A binder for this MoaD/ThiS family protein from Thermogladius faces a problem of mixed chemistry. The surface in question combines aliphatic strand residues, polar loops and a glycine-rich tail. Covering the hydrocarbon is favorable, but any polar group buried along with it needs a new hydrogen-bond partner in place of water.

Target sequence: MPRVKFMLWLKDKTGVSEEFISAGSLSELVNTLSSKYRVLDELYRRGELIVLVNGVSVNPAAPVSLKEEDEVVLLPPVSGG

Starting antibody Fv: VH: QVQLVQSGAEVKKPGSSVKVSCKASGGRISDYLISWVRQAPGQGLEWMGWIWSVIGRENYAQKFQGRVIITADESSNTAYMELNSLKSEDTAVYYCAKLEYHQNSGNHPYLVFAMDIWGQGTMVTVSS VL: DIVLTQTPLSLPVSLGDQASISCRSSQSLDDGYLPGNLHWYLQKPGQSPKLLIYKVSNRASGVPDRFSGSGSGTDFTLKISRVEAEDLGVYFCSQTSQIFESTFGAGTKLELK

Folding the sequences together gives this model.
Amino acid sequence: MPRVKFMLWLKDKTGVSEEFISAGSLSELVNTLSSKYRVLDELYRRGELIVLVNGVSVNPAAPVSLKEEDEVVLLPPVSGG
Amino acid sequence: QVQLVQSGAEVKKPGSSVKVSCKASGGRISDYLISWVRQAPGQGLEWMGWIWSVIGRENYAQKFQGRVIITADESSNTAYMELNSLKSEDTAVYYCAKLEYHQNSGNHPYLVFAMDIWGQGTMVTVSS
Amino acid sequence: DIVLTQTPLSLPVSLGDQASISCRSSQSLDDGYLPGNLHWYLQKPGQSPKLLIYKVSNRASGVPDRFSGSGSGTDFTLKISRVEAEDLGVYFCSQTSQIFESTFGAGTKLELK
Repeated sequence: MPRVKFMLWLKDKTGVSEEFISAGSLSELVNTLSSKYRVLDELYRRGELIVLVNGVSVNPAAPVSLKEEDEVVLLPPVSGG
Repeated sequence: QVQLVQSGAEVKKPGSSVKVSCKASGGRISDYLISWVRQAPGQGLEWMGWIWSVIGRENYAQKFQGRVIITADESSNTAYMELNSLKSEDTAVYYCAKLEYHQNSGNHPYLVFAMDIWGQGTMVTVSS
Repeated sequence: DIVLTQTPLSLPVSLGDQASISCRSSQSLDDGYLPGNLHWYLQKPGQSPKLLIYKVSNRASGVPDRFSGSGSGTDFTLKISRVEAEDLGVYFCSQTSQIFESTFGAGTKLELK
């Protein structure tokens, strides 16, 4: 199961700092999380959700396969000044 | 109005090390991806590496791998770049920069990864 | 790795001239997650670089509209419609990779004839 980490203020909205999600692809993982958490759905629809797979920035809609050992880090937008 | 203020100029001997500081104000260092860039006299810009404290990661350009250490101290709101085994060709101005620009124009704000805030630079001179 | 090639390296102008600076990428920048993440910086004499244009064509805050960026694929251009004294300095193009590594062109020095 890929490990999902919710960074910054996202963990306050999800109620957890991390979660294991059964998903074979990034799109499946994002769809599962968007269905579970309104804040993630809103950020994804606005193009404001930052997604890292094993430290690499990826388009959340990209056709990326996920392995059981993969780490997916989610970051919200950061306010400028 | 985030600002990055760097430590003062340094004169070093070959084989020594230098540690340059970059203090943030108007924001938290841990919220930013801090990148380090150097510029030899009369030369262009050369990326050295970055630190992103919120995710606990750093990354270094291959040229500097093994010689550079980039760290951050959240309690002092300061990032650091240490360059070891100095050579004369390491003489340069060293900059820290925030590699993050939040676009606020239009109906669809999104992050753009450009260096929008730069420190004032730190001259490091390596000479015998 | 991506190589950015700027031309010209030196651009002598008179005030009021139009100026054009080219940046060519060794690989297309249209692909991938961060399309159009080509940026332009201006470094005035004795100063730090400052962000001028982000994502090909978008002016950073406070940048006058005489600056414009354009391009796609491998070929990008920065134009200044009427050069003013405060525009003098070195212009760098840059790109940011999916792992947030930055590369820079060698720079174009805009200077008075």

All structures and binding effects here come from computational modelling, not from measurement. Antibody residues carry H: for the heavy chain or L: for the light chain and are numbered sequentially along each; target residues have no prefix. The starting design, which has no reliably predicted binding mode, is the first lead.

## Variant 1: H:52 and H:55

Mutating H:Trp52 to Tyr and H:Ile55 to Val in CDR-H2 is predicted to impair binding. Both side chains shrink, but neither design docks convincingly, so no contact explains the decline. The starting design remains the current lead.

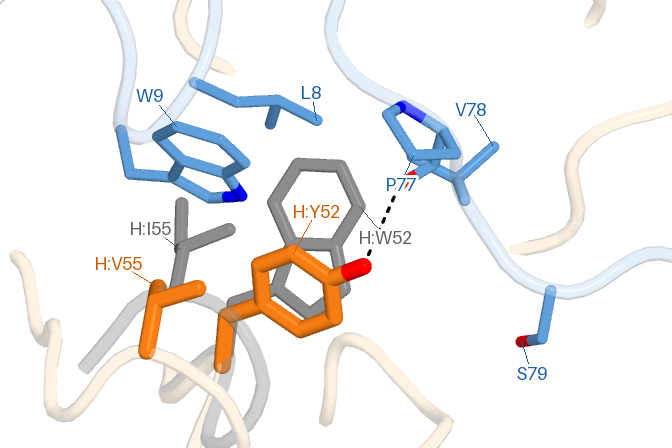
H:Trp52 to Tyr and H:Ile55 to Val near Leu8, Trp9 and Val78, with the old binder overlaid on the new pose; old side chains are gray, new ones orange and target residues blue. Here and below, any dashes link polar atoms that lie close in one sampled model; the discussion ignores those that don't recur across predictions.

## Variant 2: H:111

For H:Leu111 to Ser in CDR-H3, the predicted effect is negative. A small hydroxyl side chain replaces a hydrophobic one, with the binding mode still unresolved. Leucine stays.

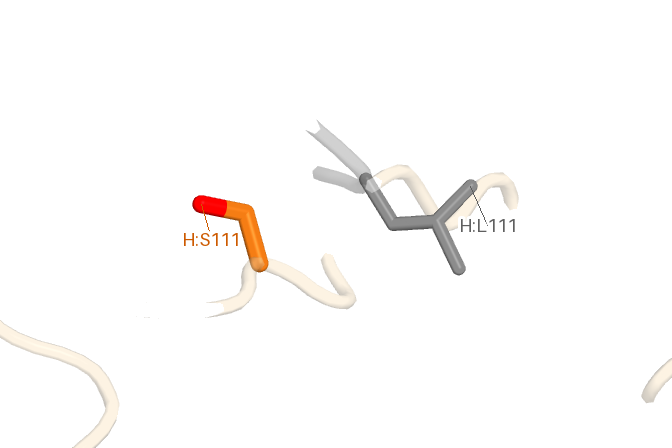
H:Leu111 to Ser, with the old binder overlaid on the new pose and no target residue close enough to draw.

## Variant 3: CDR-H1, CDR-H2 and CDR-L3

Together, H:Tyr32 to Lys, H:Arg57 to Asp, L:Ile99 to Lys and L:Phe100 to Tyr are predicted to be harmful. Three mutations alter charge, but without a dependable complex none can be singled out. All are dropped.

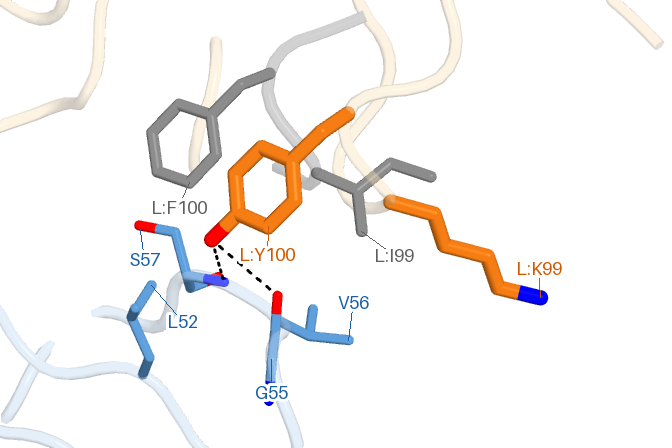
L:Phe100 to Tyr and L:Ile99 to Lys beside Leu52, Gly55, Val56 and Ser57.

## Variant 4: L:33

L:Tyr33 to Leu in CDR-L1 is predicted to be neutral. Trading the phenol for an aliphatic group leaves the docking uncertain, and the current lead keeps tyrosine.

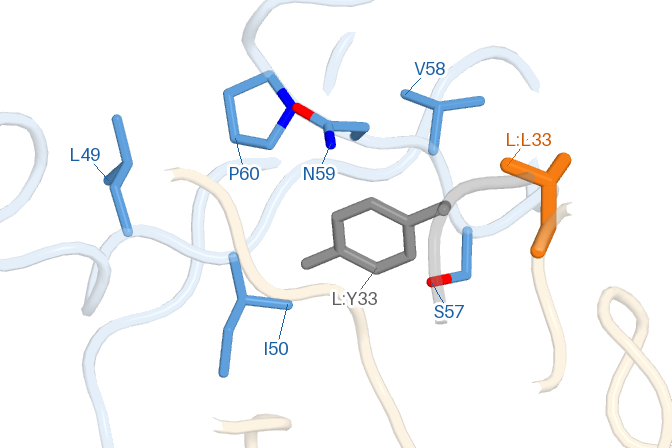
L:Tyr33 to Leu near Ile50, Ser57, Val58 and Asn59.

## Variant 5: H:109

With H:Pro109 to Leu in CDR-H3, the predicted effect is negligible. Removing proline should loosen the backbone, yet no clear binding mode emerges. The mutation is not kept.

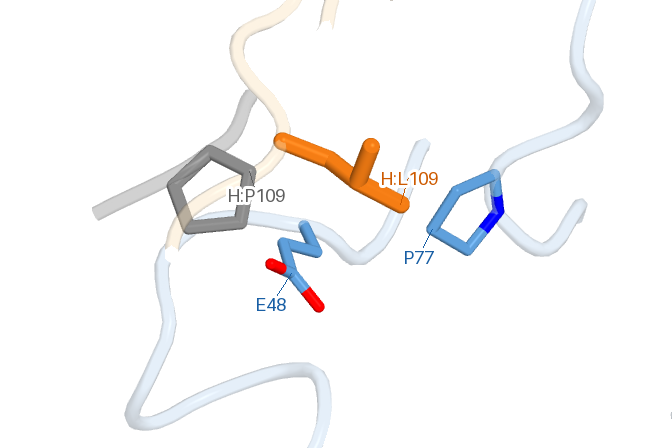
H:Pro109 to Leu near Glu48 and Pro77.

## Variant 6: CDR-H2 and CDR-H3

H:Arg57 to Lys in CDR-H2, combined with H:Tyr101 to Glu, H:Gln103 to Pro and H:His108 to Tyr in CDR-H3, is predicted to improve binding. A defined complex now appears. H:Tyr108 lies against Tyr44, Gly47, Asn59 and Pro60 and hydrogen-bonds to the Leu49 backbone, pairing a broad ring with a polar anchor. H:Glu101 contacts Ile50 and Val78 and bonds to the latter's backbone. H:Pro103 only grazes Gly47, and H:Lys57 has no persistent partner. Their separate contributions are unknown, and all four enter the current lead.

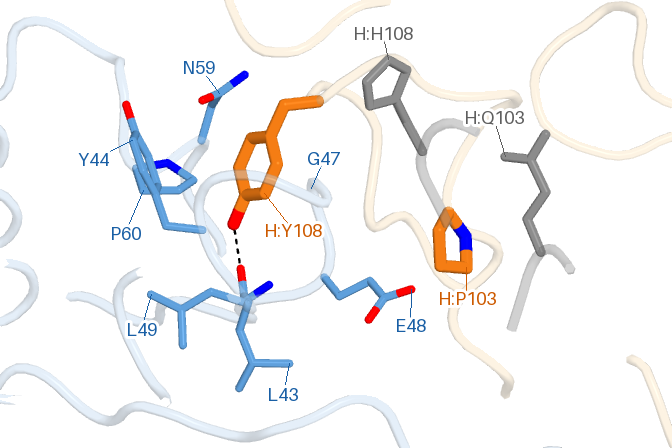
H:His108 to Tyr and H:Gln103 to Pro near Tyr44, Gly47, Leu49, Asn59 and Pro60, with the old binder overlaid on the new pose.

## Variant 7: H:101 and H:104

The predicted effect of H:Glu101 to Tyr, a reversion, with H:Asn104 to Tyr is positive. Position H:101 gives up its Val78 contact and hydrogen bond, keeps Ile50, and adds Glu48 and Pro77. A neutral ring plausibly suits this partly hydrophobic, partly acidic patch better than a carboxylate. Neither residue at H:104 makes a lasting contact, though an indirect role remains possible.

Elsewhere, H:Val2 reaches Gly80, H:Ile55 meets Leu75 and H:Phe113 meets Ile50, while H:Trp52 leaves Leu52 and H:Val54 leaves Met7 and Leu75. Both tyrosines are carried forward.

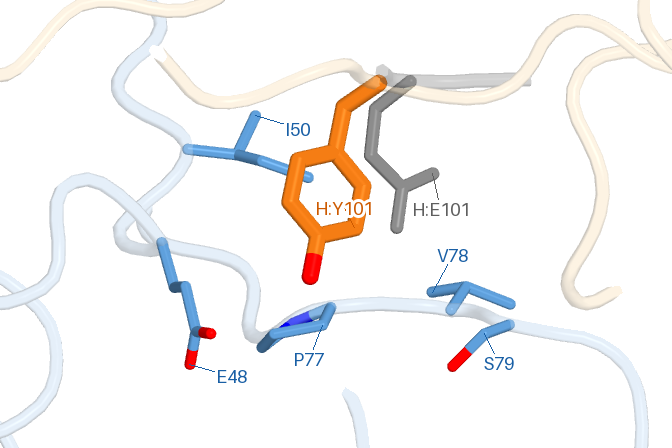
H:Glu101 to Tyr among Glu48, Ile50, Pro77 and Val78.

## Variant 8: H:101

H:Tyr101 to Ile is predicted to be harmful. Isoleucine retains Ile50 but loses Glu48 and Pro77, suggesting that the ring's reach matters beyond hydrophobicity alone. H:Phe113 also shifts from Ile50 to Ser57, H:Val2 releases Gly80, and H:Ile55 picks up Met7. Tyrosine stays.

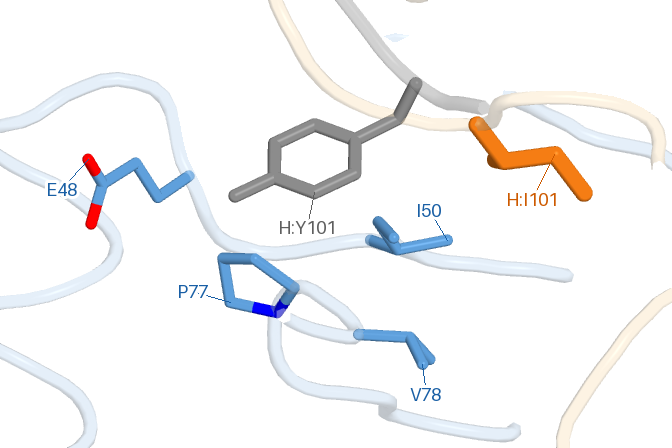
H:Tyr101 to Ile beside Glu48, Ile50, Pro77 and Val78.

## Variant 9: H:113

Enlarging H:Phe113 to Trp in CDR-H3 is predicted to be helpful. Both rings rest on Ile50, but tryptophan adds a hydrogen bond to Ser57. Its indole NH supplies a donor that phenylalanine lacks, a likely advantage where an aliphatic residue adjoins a polar one. This becomes the current lead.

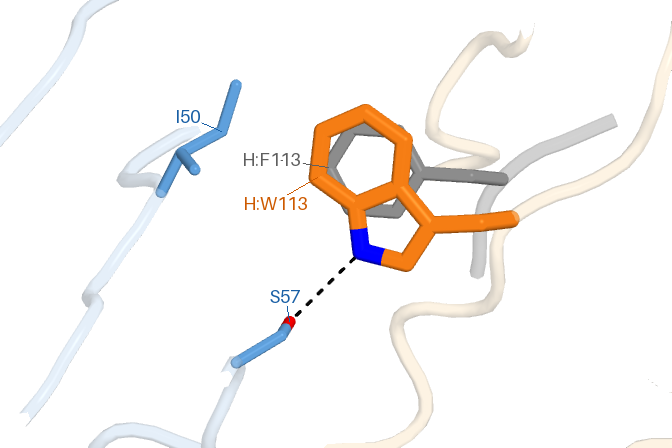
H:Phe113 to Trp beside Ile50 and Ser57.

## Variant 10: H:100 and L:33

Pairing H:Glu100 to Lys in CDR-H3 with L:Tyr33 to Ile has a strongly negative predicted effect. In the current lead, the glutamate brushes Ser79 and the tyrosine covers Val58, Ala62 and Val64. The variant no longer docks reliably, which could reflect the charge reversal, the lost ring or both. Neither mutation is retained.

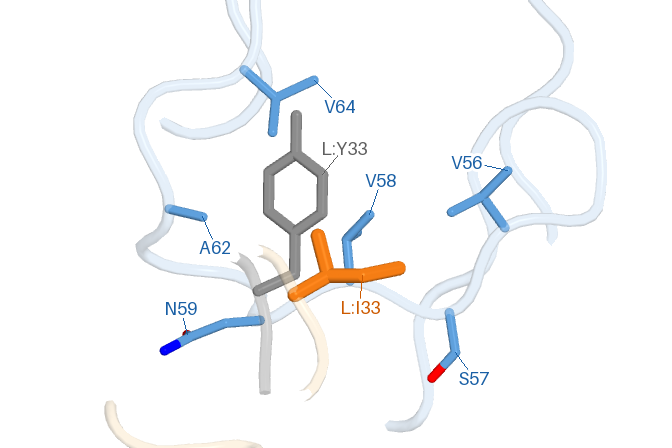
L:Tyr33 to Ile near Val58, Ala62 and Val64, with the variant overlaid on the earlier pose.

## Variant 11: CDR-H3, CDR-L1 and CDR-L3

H:Pro103 to Ala, H:Leu111 to Ser, L:Tyr33 to Asp and L:Gln98 to Asn are jointly predicted to impair binding severely. Beforehand, both heavy-chain residues only skim the target around Gly47, while L:Gln98 contacts Val56 and shares a backbone hydrogen bond with Ser57. Afterwards, no credible complex remains. Placing aspartate against the nonpolar Val58, Ala62 and Val64 may be costly, but that mutation is not tested alone. The set is discarded.

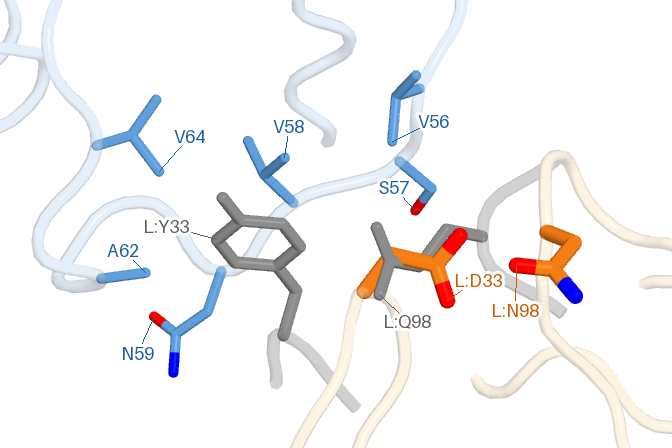
L:Tyr33 to Asp and L:Gln98 to Asn near Val56, Ser57, Val58 and Ala62, with the variant overlaid on the earlier pose.

## Variant 12: CDR-H2, CDR-H3 and CDR-L3

The combination of H:Val54 to Phe, H:Ile55 to Met, H:Tyr108 to Trp and L:Phe100 to Leu is predicted to be very harmful. The antibody docks differently. H:54 exchanges Leu8 for Lys5, Met7 and Val73, bonding to Lys5 through its backbone, and H:55 moves from Leu75 to Val73. H:Trp108 covers Gly47, Asn59 and Pro60, where tyrosine had come merely to graze Asn59. L:Leu100 loses the phenylalanine's hold on Leu52 and Ser57. The new contacts apparently do not compensate for the displaced arrangement, and the current lead stands.

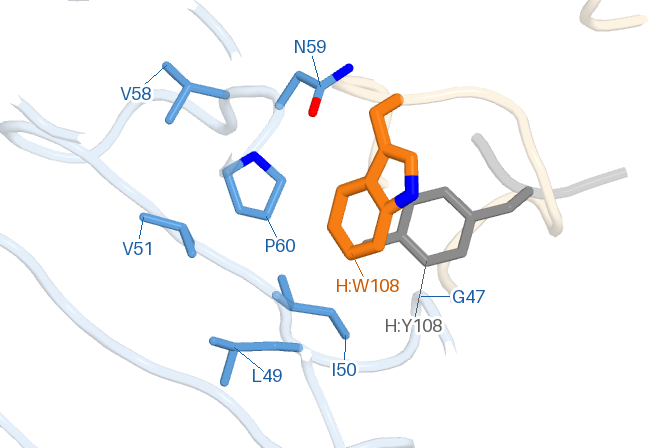
H:Tyr108 to Trp near Gly47, Asn59 and Pro60, with the old binder overlaid on the new pose.

## Variant 13: H:113

For H:Trp113 to Ser, the predicted effect is sharply negative. The indole had engaged Ile50 and Ser57, and without it the binding mode becomes uncertain. Serine can donate a hydrogen bond but offers little reach or nonpolar surface. Since phenylalanine also supported a defined complex, aromatic bulk seems the basic requirement. Tryptophan stays.

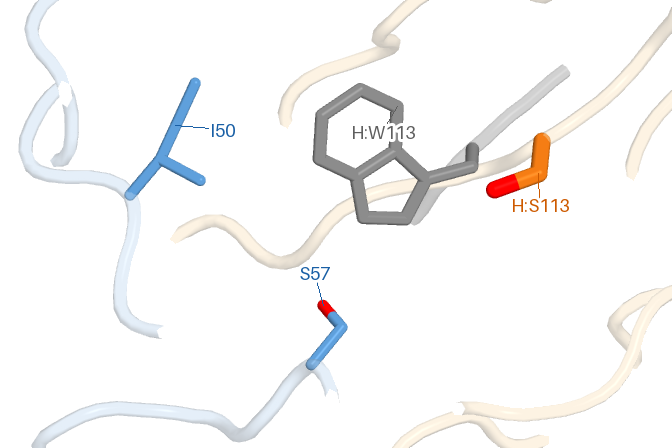
H:Trp113 to Ser beside Ile50 and Ser57.

## Variant 14: H:111

In the current lead, H:Leu111 to Ser is predicted to improve binding. Leucine's marginal contacts with Gly47 and Leu49 give way to an equally light one with Asn59. H:Lys98 gains a hydrogen bond to the Val78 backbone, while H:Ile55 loses Leu75 and H:Tyr101 loses Pro77. These contacts do not clearly explain the gain. The same mutation scored against the starting design in variant 2 was unfavorable, so its value appears to depend on the surrounding residues. Serine is adopted.

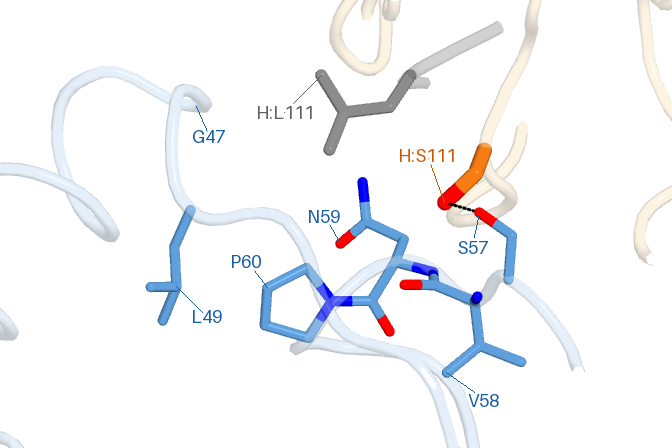
H:Leu111 to Ser near Gly47, Leu49, Ser57 and Asn59.

## Variant 15: four loops

H:Tyr32 to Glu, H:Trp52 to Glu, H:Tyr104 to Val and L:Gln98 to Leu are together predicted to impair binding greatly. In the current lead, H:Tyr32 rests on Val78, H:Trp52 on Leu52 and Leu75, H:Tyr104 lightly on Asn59, and L:Gln98 against Val56 and Ser57. The variant has no dependable docking. Two carboxylates facing hydrocarbon are a plausible cause, although the other mutations may contribute. None is kept.

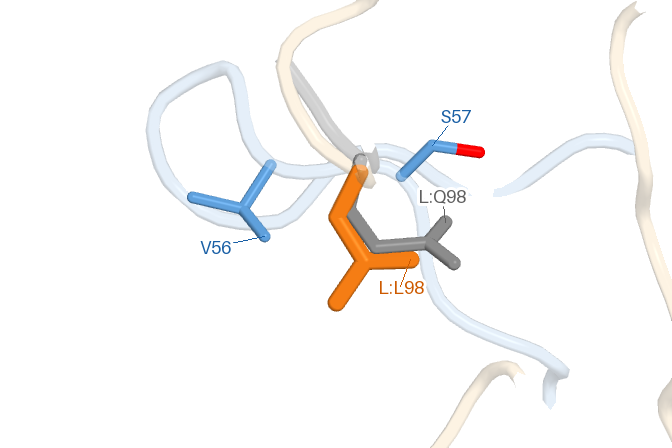
L:Gln98 to Leu beside Val56 and Ser57, with the variant overlaid on the earlier pose.

## Variant 16: H:114 and L:99

H:Ala114 to Thr in CDR-H3 and L:Ile99 to Thr in CDR-L3 have a strongly positive predicted effect. Local contacts hardly explain it: H:114 has no steady target partner in either form, and L:99 meets Val56 in both. Elsewhere, H:Ile55 regains Leu75, and the backbones of H:Tyr108 and H:Pro109 form hydrogen bonds with Asn59. One or both threonines may help the loops settle into a better fit. The pair joins the current lead.

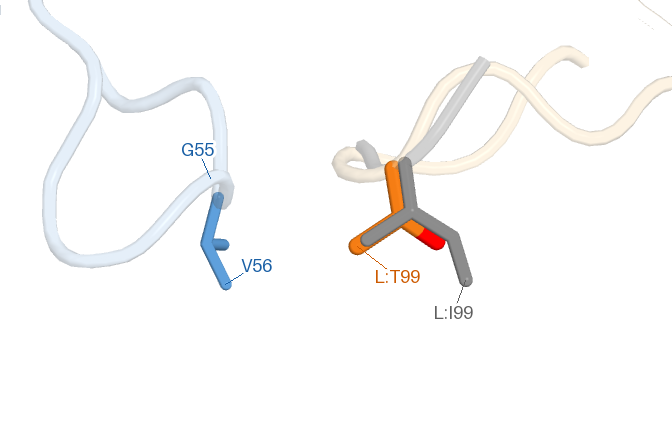
L:Ile99 to Thr beside Gly55 and Val56.

## Variant 17: H:104

Reverting H:Tyr104 to Asn is predicted to be harmful. The tyrosine now lies against Gly47, Asn59 and Pro60 and shares a backbone hydrogen bond with Gly47; asparagine offers only a bond to Asn59. The H:108 and H:109 backbone bonds disappear, as does the H:Tyr101 contact with Glu48, despite added Ser57 contacts from H:Trp113 and L:Gln98. The ring probably braces CDR-H3 against the target, and it is retained.

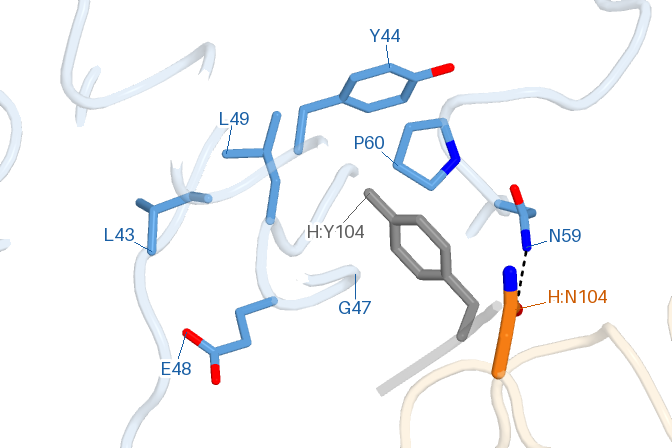
H:Tyr104 to Asn near Gly47, Asn59 and Pro60.

## What the site asks of a binder

Variant 16 is the best design overall, with a confidently modelled interface and far better predicted binding than the start.

Final sequence: VH: QVQLVQSGAEVKKPGSSVKVSCKASGGRISDYLISWVRQAPGQGLEWMGWIWSVIGKENYAQKFQGRVIITADESSNTAYMELNSLKSEDTAVYYCAKLEYHPYSGNYPYSVWTMDIWGQGTMVTVSS VL: DIVLTQTPLSLPVSLGDQASISCRSSQSLDDGYLPGNLHWYLQKPGQSPKLLIYKVSNRASGVPDRFSGSGSGTDFTLKISRVEAEDLGVYFCSQTSQTFESTFGAGTKLELK

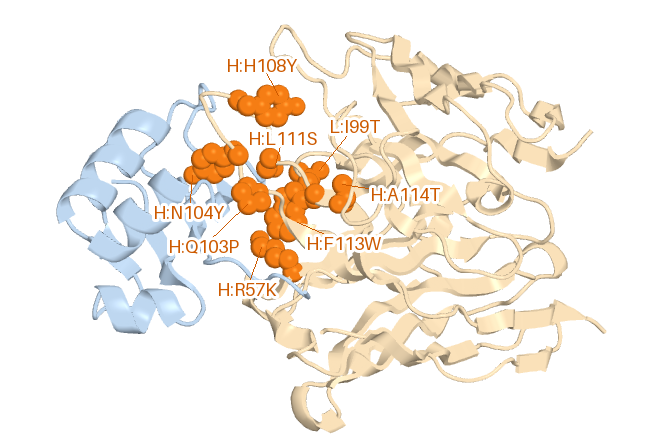
The final complex, with the target pale blue, the binder pale orange and side chains that differ from the start as orange spheres.

The predictions favor an interface led by CDR-H3, with aromatic side chains that also carry a polar group. H:Tyr101 spans Glu48 and Ile50 and bonds to Asn59, H:Trp113 links Ile50 with Ser57, and H:Tyr104 covers Gly47, Asn59 and Pro60. Single mutations support all three choices.

Around them, the model favors close polar pairing. The backbone of H:108 to H:110 bonds to Asn59, while the small H:Ser111 and the L:Gln98 backbone bond to Ser57. H:Lys98, H:Glu100 and the H:Val2 backbone secure the tail from Val78 to Gly80. Nonpolar cover comes from H:Trp52, H:Ile55 and L:Phe100 around Leu52 and Leu75, and from H:Val54 at Leu8. The threonines at H:114 and L:99 are favored as a pair.

The predictions most clearly discourage replacing the rings at H:101, H:104 and H:113 with smaller side chains. With less certainty, because these mutations came in groups, they also argue against carboxylates facing aliphatic patches, charge reversal at H:100 and added bulk at H:54.